Designing a minibinder against a DUF6566 domain-containing protein

The target is a DUF6566 domain-containing protein from Candidatus Spechtbacteria.

Target sequence: MSQQITYRGYKIETKVYQDKDTGKWVPRVAISALDEARNFEETPVTWEEEFDTQEEAENFALDGIEFYIDEKF

Starting binder sequence: SIEERLERAVAWVAARMNLSPKEEEEFRRLLQERRARLESLDEQQFELVIALLLFSFIQRVKARRAARGSGGQ

A model of the two together, with the target as the first chain:
Amino acid sequence: MSQQITYRGYKIETKVYQDKDTGKWVPRVAISALDEARNFEETPVTWEEEFDTQEEAENFALDGIEFYIDEKF
Amino acid sequence: SIEERLERAVAWVAARMNLSPKEEEEFRRLLQERRARLESLDEQQFELVIALLLFSFIQRVKARRAARGSGGQ
Repeated sequence: MSQQITYRGYKIETKVYQDKDTGKWVPRVAISALDEARNFEETPVTWEEEFDTQEEAENFALDGIEFYIDEKF
Repeated sequence: SIEERLERAVAWVAARMNLSPKEEEEFRRLLQERRARLESLDEQQFELVIALLLFSFIQRVKARRAARGSGGQ
């Protein structure tokens, strides 16, 4: 299940996936600018951490990308 | 130079997190292990990757500190 949110002018879509070998969930998002005129290419972002549940991975990815966005401001 | 950029990142993290000397060295080593990769990035990608590594490191430090406080025996 994926989520799509907007945050401070960015579109964020969760793209977490389950590692076939470990059964664990890997946090991943795609981030892009909400305003297409800004010419911000959709950028995949992932972390090395893995989690037991999909929800944990999604929350980690959302928190991590929001942290990145907040540090820009 | 790349070394100056990495040390600036370490100093920024250390100040923000009140890192111990061991924690600061740990983050420095994490960046040094990825030096060649970081050196090849343009400015935008460098800032992104640093933010991702920083978030992961912060979560690791928080988890470790919590475990020490609650994992007494």

Every structure and binding outcome here comes from computation, and nothing has been measured.

1. Q: What does V49R+I50L+A51S do to the starting binder? A: The design ranks higher and becomes the parent sequence. On binder helix 3, V49 and I50 have no lasting target contact, whereas R49 forms a salt bridge with target E48 and L50 packs against target F73. S51, like the alanine, rests on target Y68. Binder R5, W12 and L54 also gain contacts with target F73, so both charge pairing and better burial of that ring may contribute.

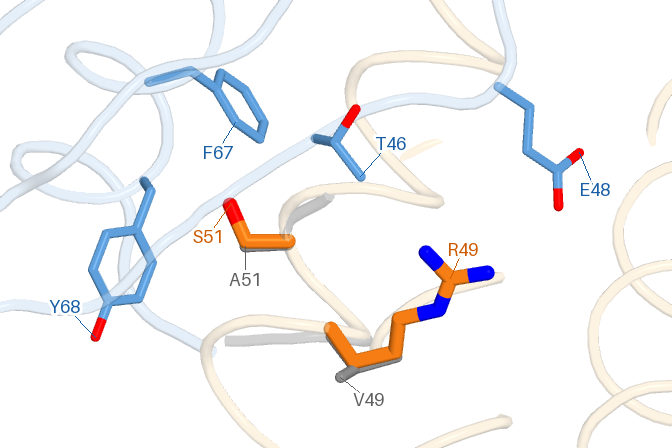
A51S and V49R near target T46, E48, F67 and Y68, with old side chains gray, new ones orange and target residues blue. Here and below, any dashes link polar atoms that lie close in one sampled model; only those that persist from model to model count as bonds in the text.

2. Q: How does R34E+F55H fare? A: It scores below the parent sequence. Reversing the charge at binder position 34, on helix 2, removes a salt bridge to target E48. Binder F55 lies across target F60, D63, G64 and F67, while H55, in an altered pose, touches target N59 and F60 and hydrogen-bonds to D63. That bond may be poor compensation for the lost packing and charge pair.

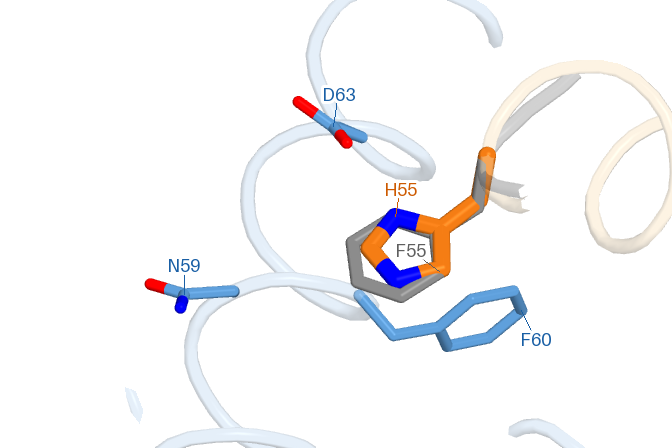
F55H near target N59, F60 and D63, with the old binder overlaid on the new pose.

3. Q: What follows from L48Y+Q59M? A: Predicted affinity falls sharply. In the parent sequence, L48 packs against target V45 and Y68, and Q59 against target F60. The variant cannot be placed reliably, so its contacts are unknown, but tyrosine may be too bulky for the leucine's site.

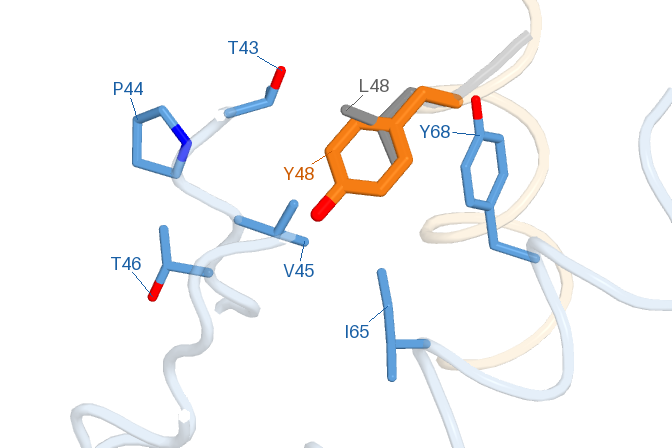
L48Y on the parent's pose, near target T43, P44, V45, T46, I65 and Y68.

4. Q: Where does L52A+L54I+R64E rank? A: Far lower, with no dependable binding pose. Binder L52 normally meets target V45 and W47, L54 meets target F67 and F73, and R64 has no regular target partner. The replacements alter hydrophobic packing and reverse a charge together, so this design alone cannot separate their effects.

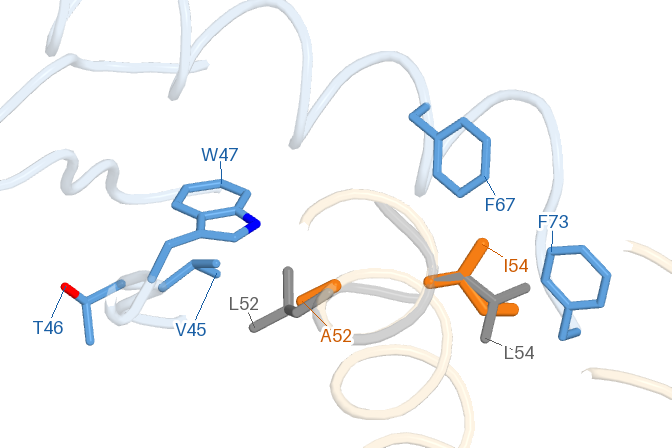
L52A and L54I on the parent's pose, near target V45, T46, W47, F67 and F73.

5. Q: What is the effect of L48Q+S56Y? A: The pair is computed to be strongly unfavorable, and the binder's placement becomes uncertain. Glutamine brings a polar amide where leucine contacts target V45 and Y68. Tyrosine puts a large ring where serine hydrogen-bonds to target E49. Either could disturb the fit.

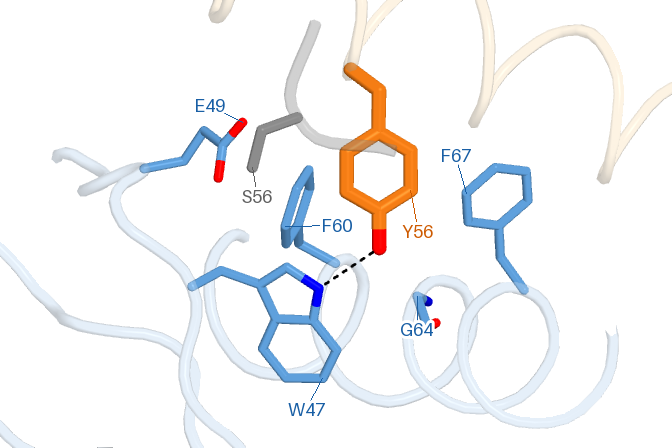
S56Y near target W47, E49, F60, G64 and F67.

6. Q: How does E47I+L48A compare with the parent sequence? A: It scores far below, and no trustworthy pose emerges. Binder E47 only grazes target Y68 and F73, while L48 sits against target V45 and Y68. Losing most of that leucine's side chain seems the likelier cause.

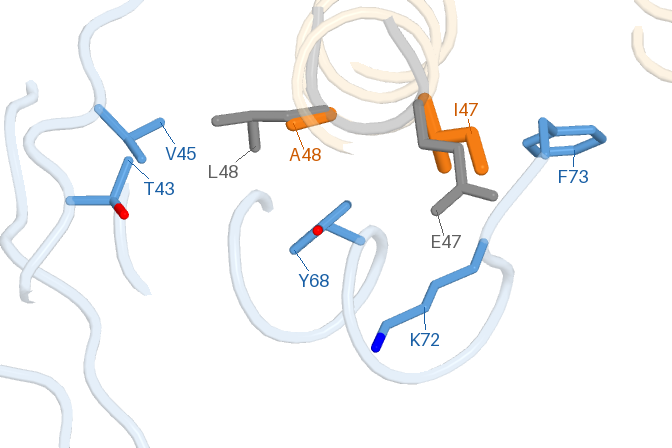
L48A and E47I on the parent's pose, near target T43, V45, Y68, K72 and F73.

7. Q: What happens with F27L+L54I? A: Predicted affinity rises, and both replacements carry forward. Binder position 27, on helix 2, has no persistent target contact before or after. I54 packs against target F67 and F73, as leucine does in the parent sequence. The contacts do not explain the gain, but L54I, also present in design 4, is tolerated here.

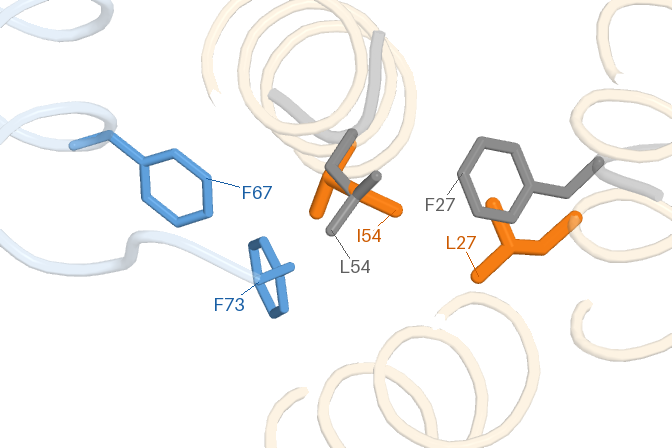
L54I and F27L, shown with target F67 and F73.

8. Q: What comes of R34M+L50A+L52G? A: The design is expected to be a much weaker binder and has no reliable pose. R34 by now only brushes target E48, but L50 covers target F73 and L52 contacts target V45 and W47. Trimming both leucines removes hydrophobic surface, and glycine may also destabilize helix 3.

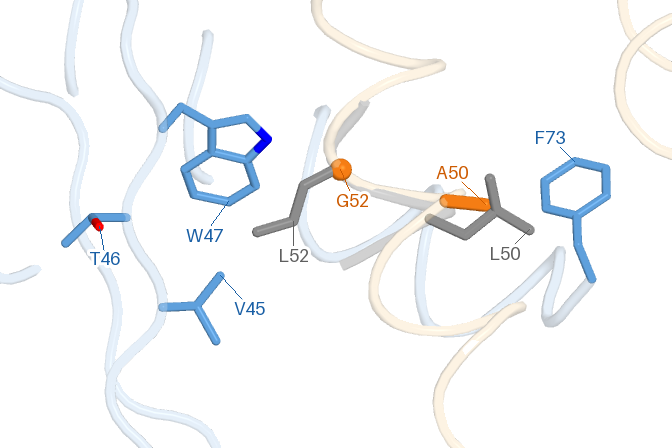
L52G and L50A on the parent's pose, near target V45, T46, W47 and F73.

9. Q: How does the binder respond to L52F+S56N? A: It ranks far lower, with its position on the target unresolved. Phenylalanine may crowd target V45 and W47, where leucine fits. Asparagine, though polar, may not reproduce serine's hydrogen bond to target E49.

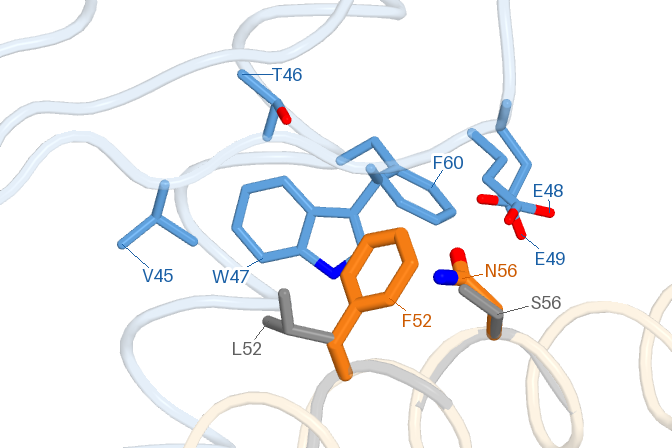
L52F and S56N on the parent's pose, near target V45, T46, W47, E48, E49 and F60.

10. Q: What does Q44A+L48A do? A: Predicted affinity falls steeply, leaving no credible pose. Binder Q44 makes only glancing contact with target F40 and Y68, so suspicion again rests on the loss of L48's packing against target V45 and Y68.

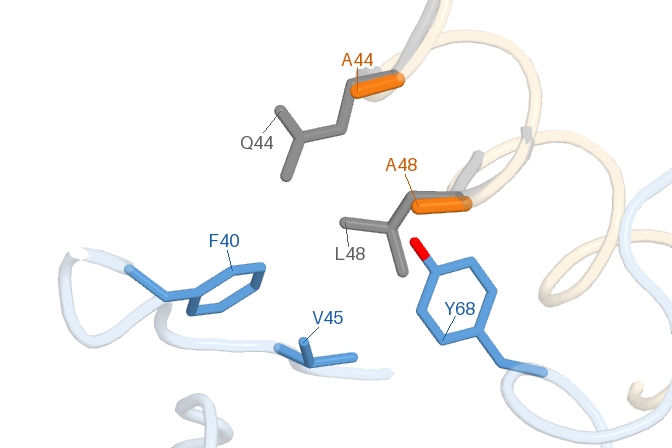
L48A and Q44A on the parent's pose, near target F40, V45 and Y68.

11. Q: How does L48Y+S51V score? A: Far below the parent sequence, and the complex cannot be modelled with confidence. Binder L48 and S51, about a helical turn apart, both lean on target Y68. Enlarging them together may keep the helix from seating there.

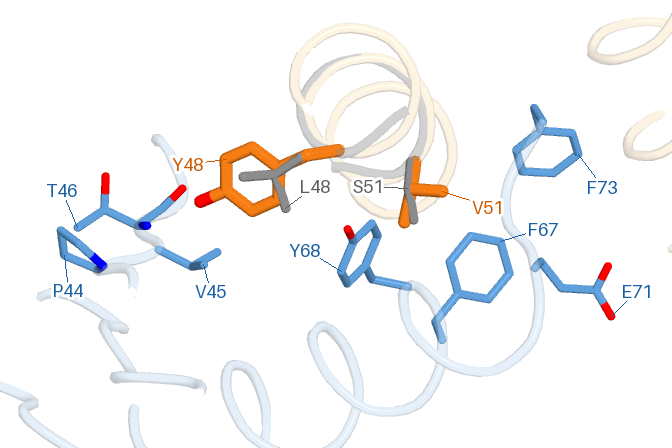
L48Y and S51V on the parent's pose, near target V45, F67, Y68, E71 and F73.

12. Q: What follows from Q45E+L52A+G69A? A: The design ranks far higher and becomes the parent sequence. A52 keeps leucine's contact with target W47 but loses V45. Binder E45 newly skims target T43, and binder position 69 remains without a lasting contact. Meanwhile, binder Q44 now packs against target F40 and hydrogen-bonds to target T43 and the E41 backbone. Alanine may let helix 3 settle closer, although no replacement is isolated. With L52A and L54I both accepted, design 4's result may reflect R64E or the different surrounding sequence.

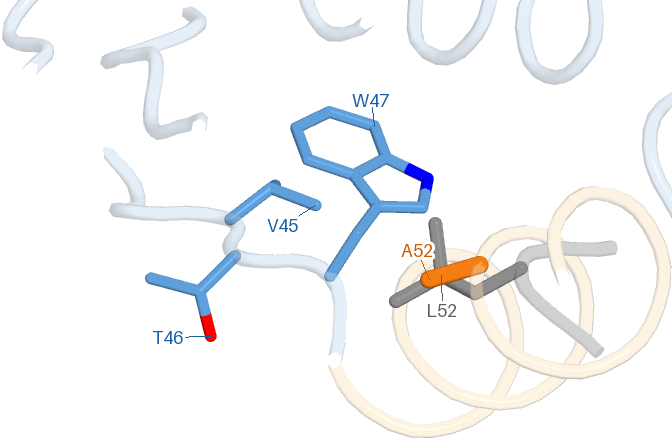
L52A near target V45, T46 and W47.

13. Q: What happens with L48V+S51L+F55P? A: The combination is computed to be highly unfavorable, and the pose shifts. L48 by now reaches target I31, T43, V45 and Y68, none of which valine holds. L51 keeps target Y68 and adds F67 and a backbone hydrogen bond to target W47. P55 retains target F60, D63 and G64 but loses F67, and proline probably distorts the helix.

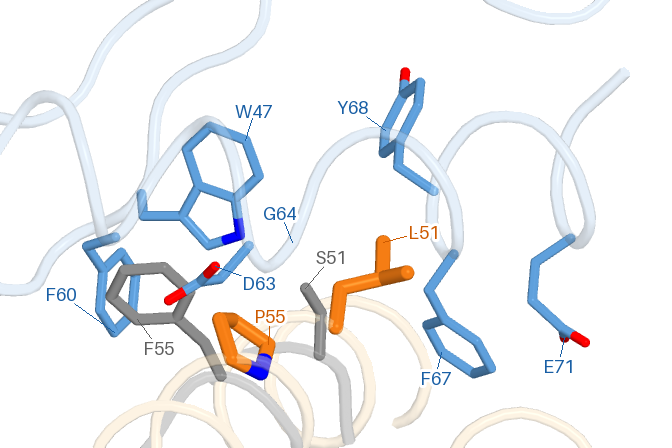
F55P and S51L near target W47, F60, D63, G64, F67 and Y68, with the old binder overlaid on the new pose.

14. Q: How does R35K+Q44V fare? A: It is expected to be a stronger binder, and both replacements are kept. Neither residue at binder position 35 steadily engages the target. V44 gives up glutamine's hydrogen bonds but stays against target F40, while binder R5 and S51 gain packing on target F73. Nonpolar contact therefore appears sufficient at position 44.

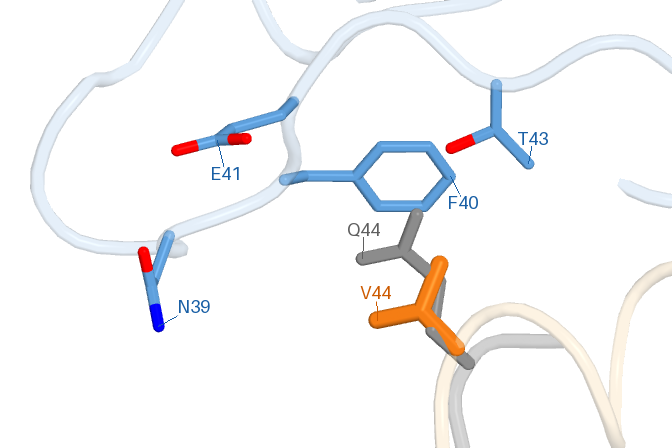
Q44V near target N39, F40, E41 and T43.

15. Q: What is the effect of R5N+L48N+S51N? A: Predicted affinity falls a long way, and no clear pose is found. In the parent sequence, R5 on helix 1 packs against target F73 and hydrogen-bonds to its backbone. L48 nestles among target I31, F40, T43, V45 and Y68, and S51 touches target Y68 and F73. Short, polar asparagines probably suit these largely hydrophobic surfaces poorly.

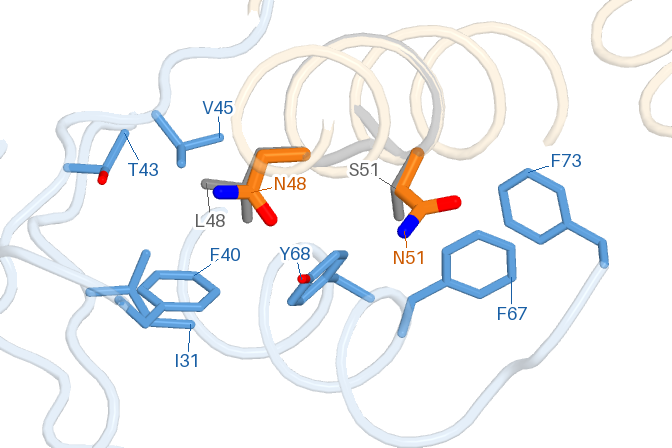
L48N and S51N on the parent's pose, near target I31, F40, T43, V45, F67, Y68 and F73.

16. Q: Where does E47Q+L53E rank? A: Far lower, without a convincing pose. Binder E47 only lightly touches target Y68, and L53 just reaches target E48, so lost contacts explain little. The new E53 may be repelled by target E48 or may disrupt the binder's own packing.

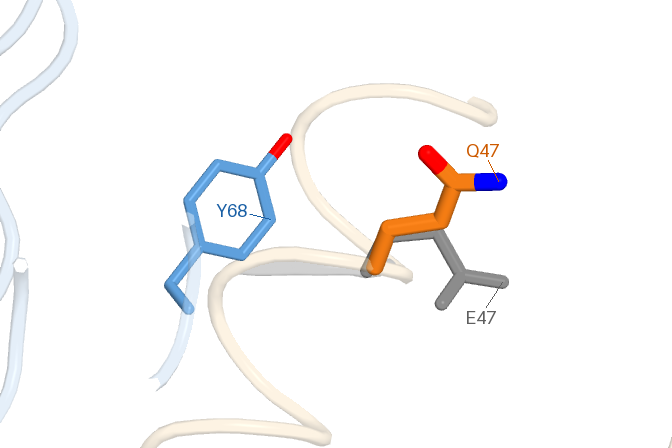
E47Q on the parent's pose, near target Y68.

Design 14 is the best overall and ranks far higher than the start. It carries F27L+R35K+Q44V+Q45E+V49R+I50L+A51S+L52A+L54I+G69A.

Final binder sequence: SIEERLERAVAWVAARMNLSPKEEEELRRLLQERKARLESLDEVEFELRLSALIFSFIQRVKARRAARASGGQ

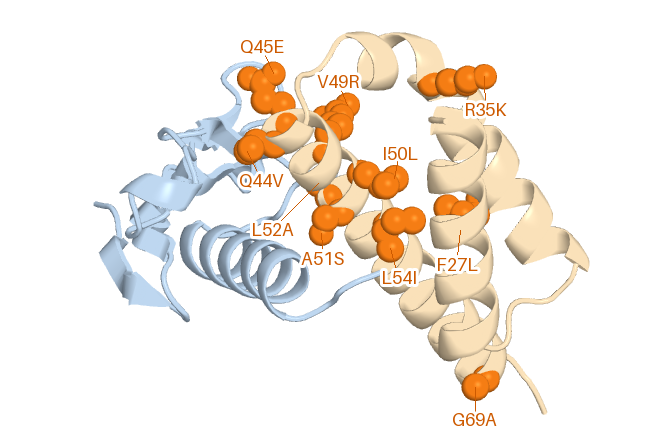
The final complex, with the target pale blue, the binder pale orange and side chains that differ from the start as orange spheres.

The predictions favor a binder whose helix 3 presents a mostly hydrophobic face. Leucine at 48 appears central, filling the site around target V45 and Y68: every design replacing it ranks far lower, though none changes it alone. Binder F55 spans target F60 to F67, I54 and I58 meet target F67, and V44 covers target F40. Binder R5, A9, W12, L50 and I54 surround target F73. Small residues appear to suit positions 51 and 52, with serine against target Y68 and alanine against target W47.

Around this face, the favored design keeps salt bridges from binder R16 to target E71 and from binder R34 to target E48, plus a hydrogen bond from binder S56 to target E49. Judging from combined replacements, the predictions disfavor smaller, polar or aromatic residues at binder position 48, larger ones at 51 or 56, glycine or phenylalanine at 52, histidine or proline at 55, and glutamate at 34 or 53, near the acidic target E48.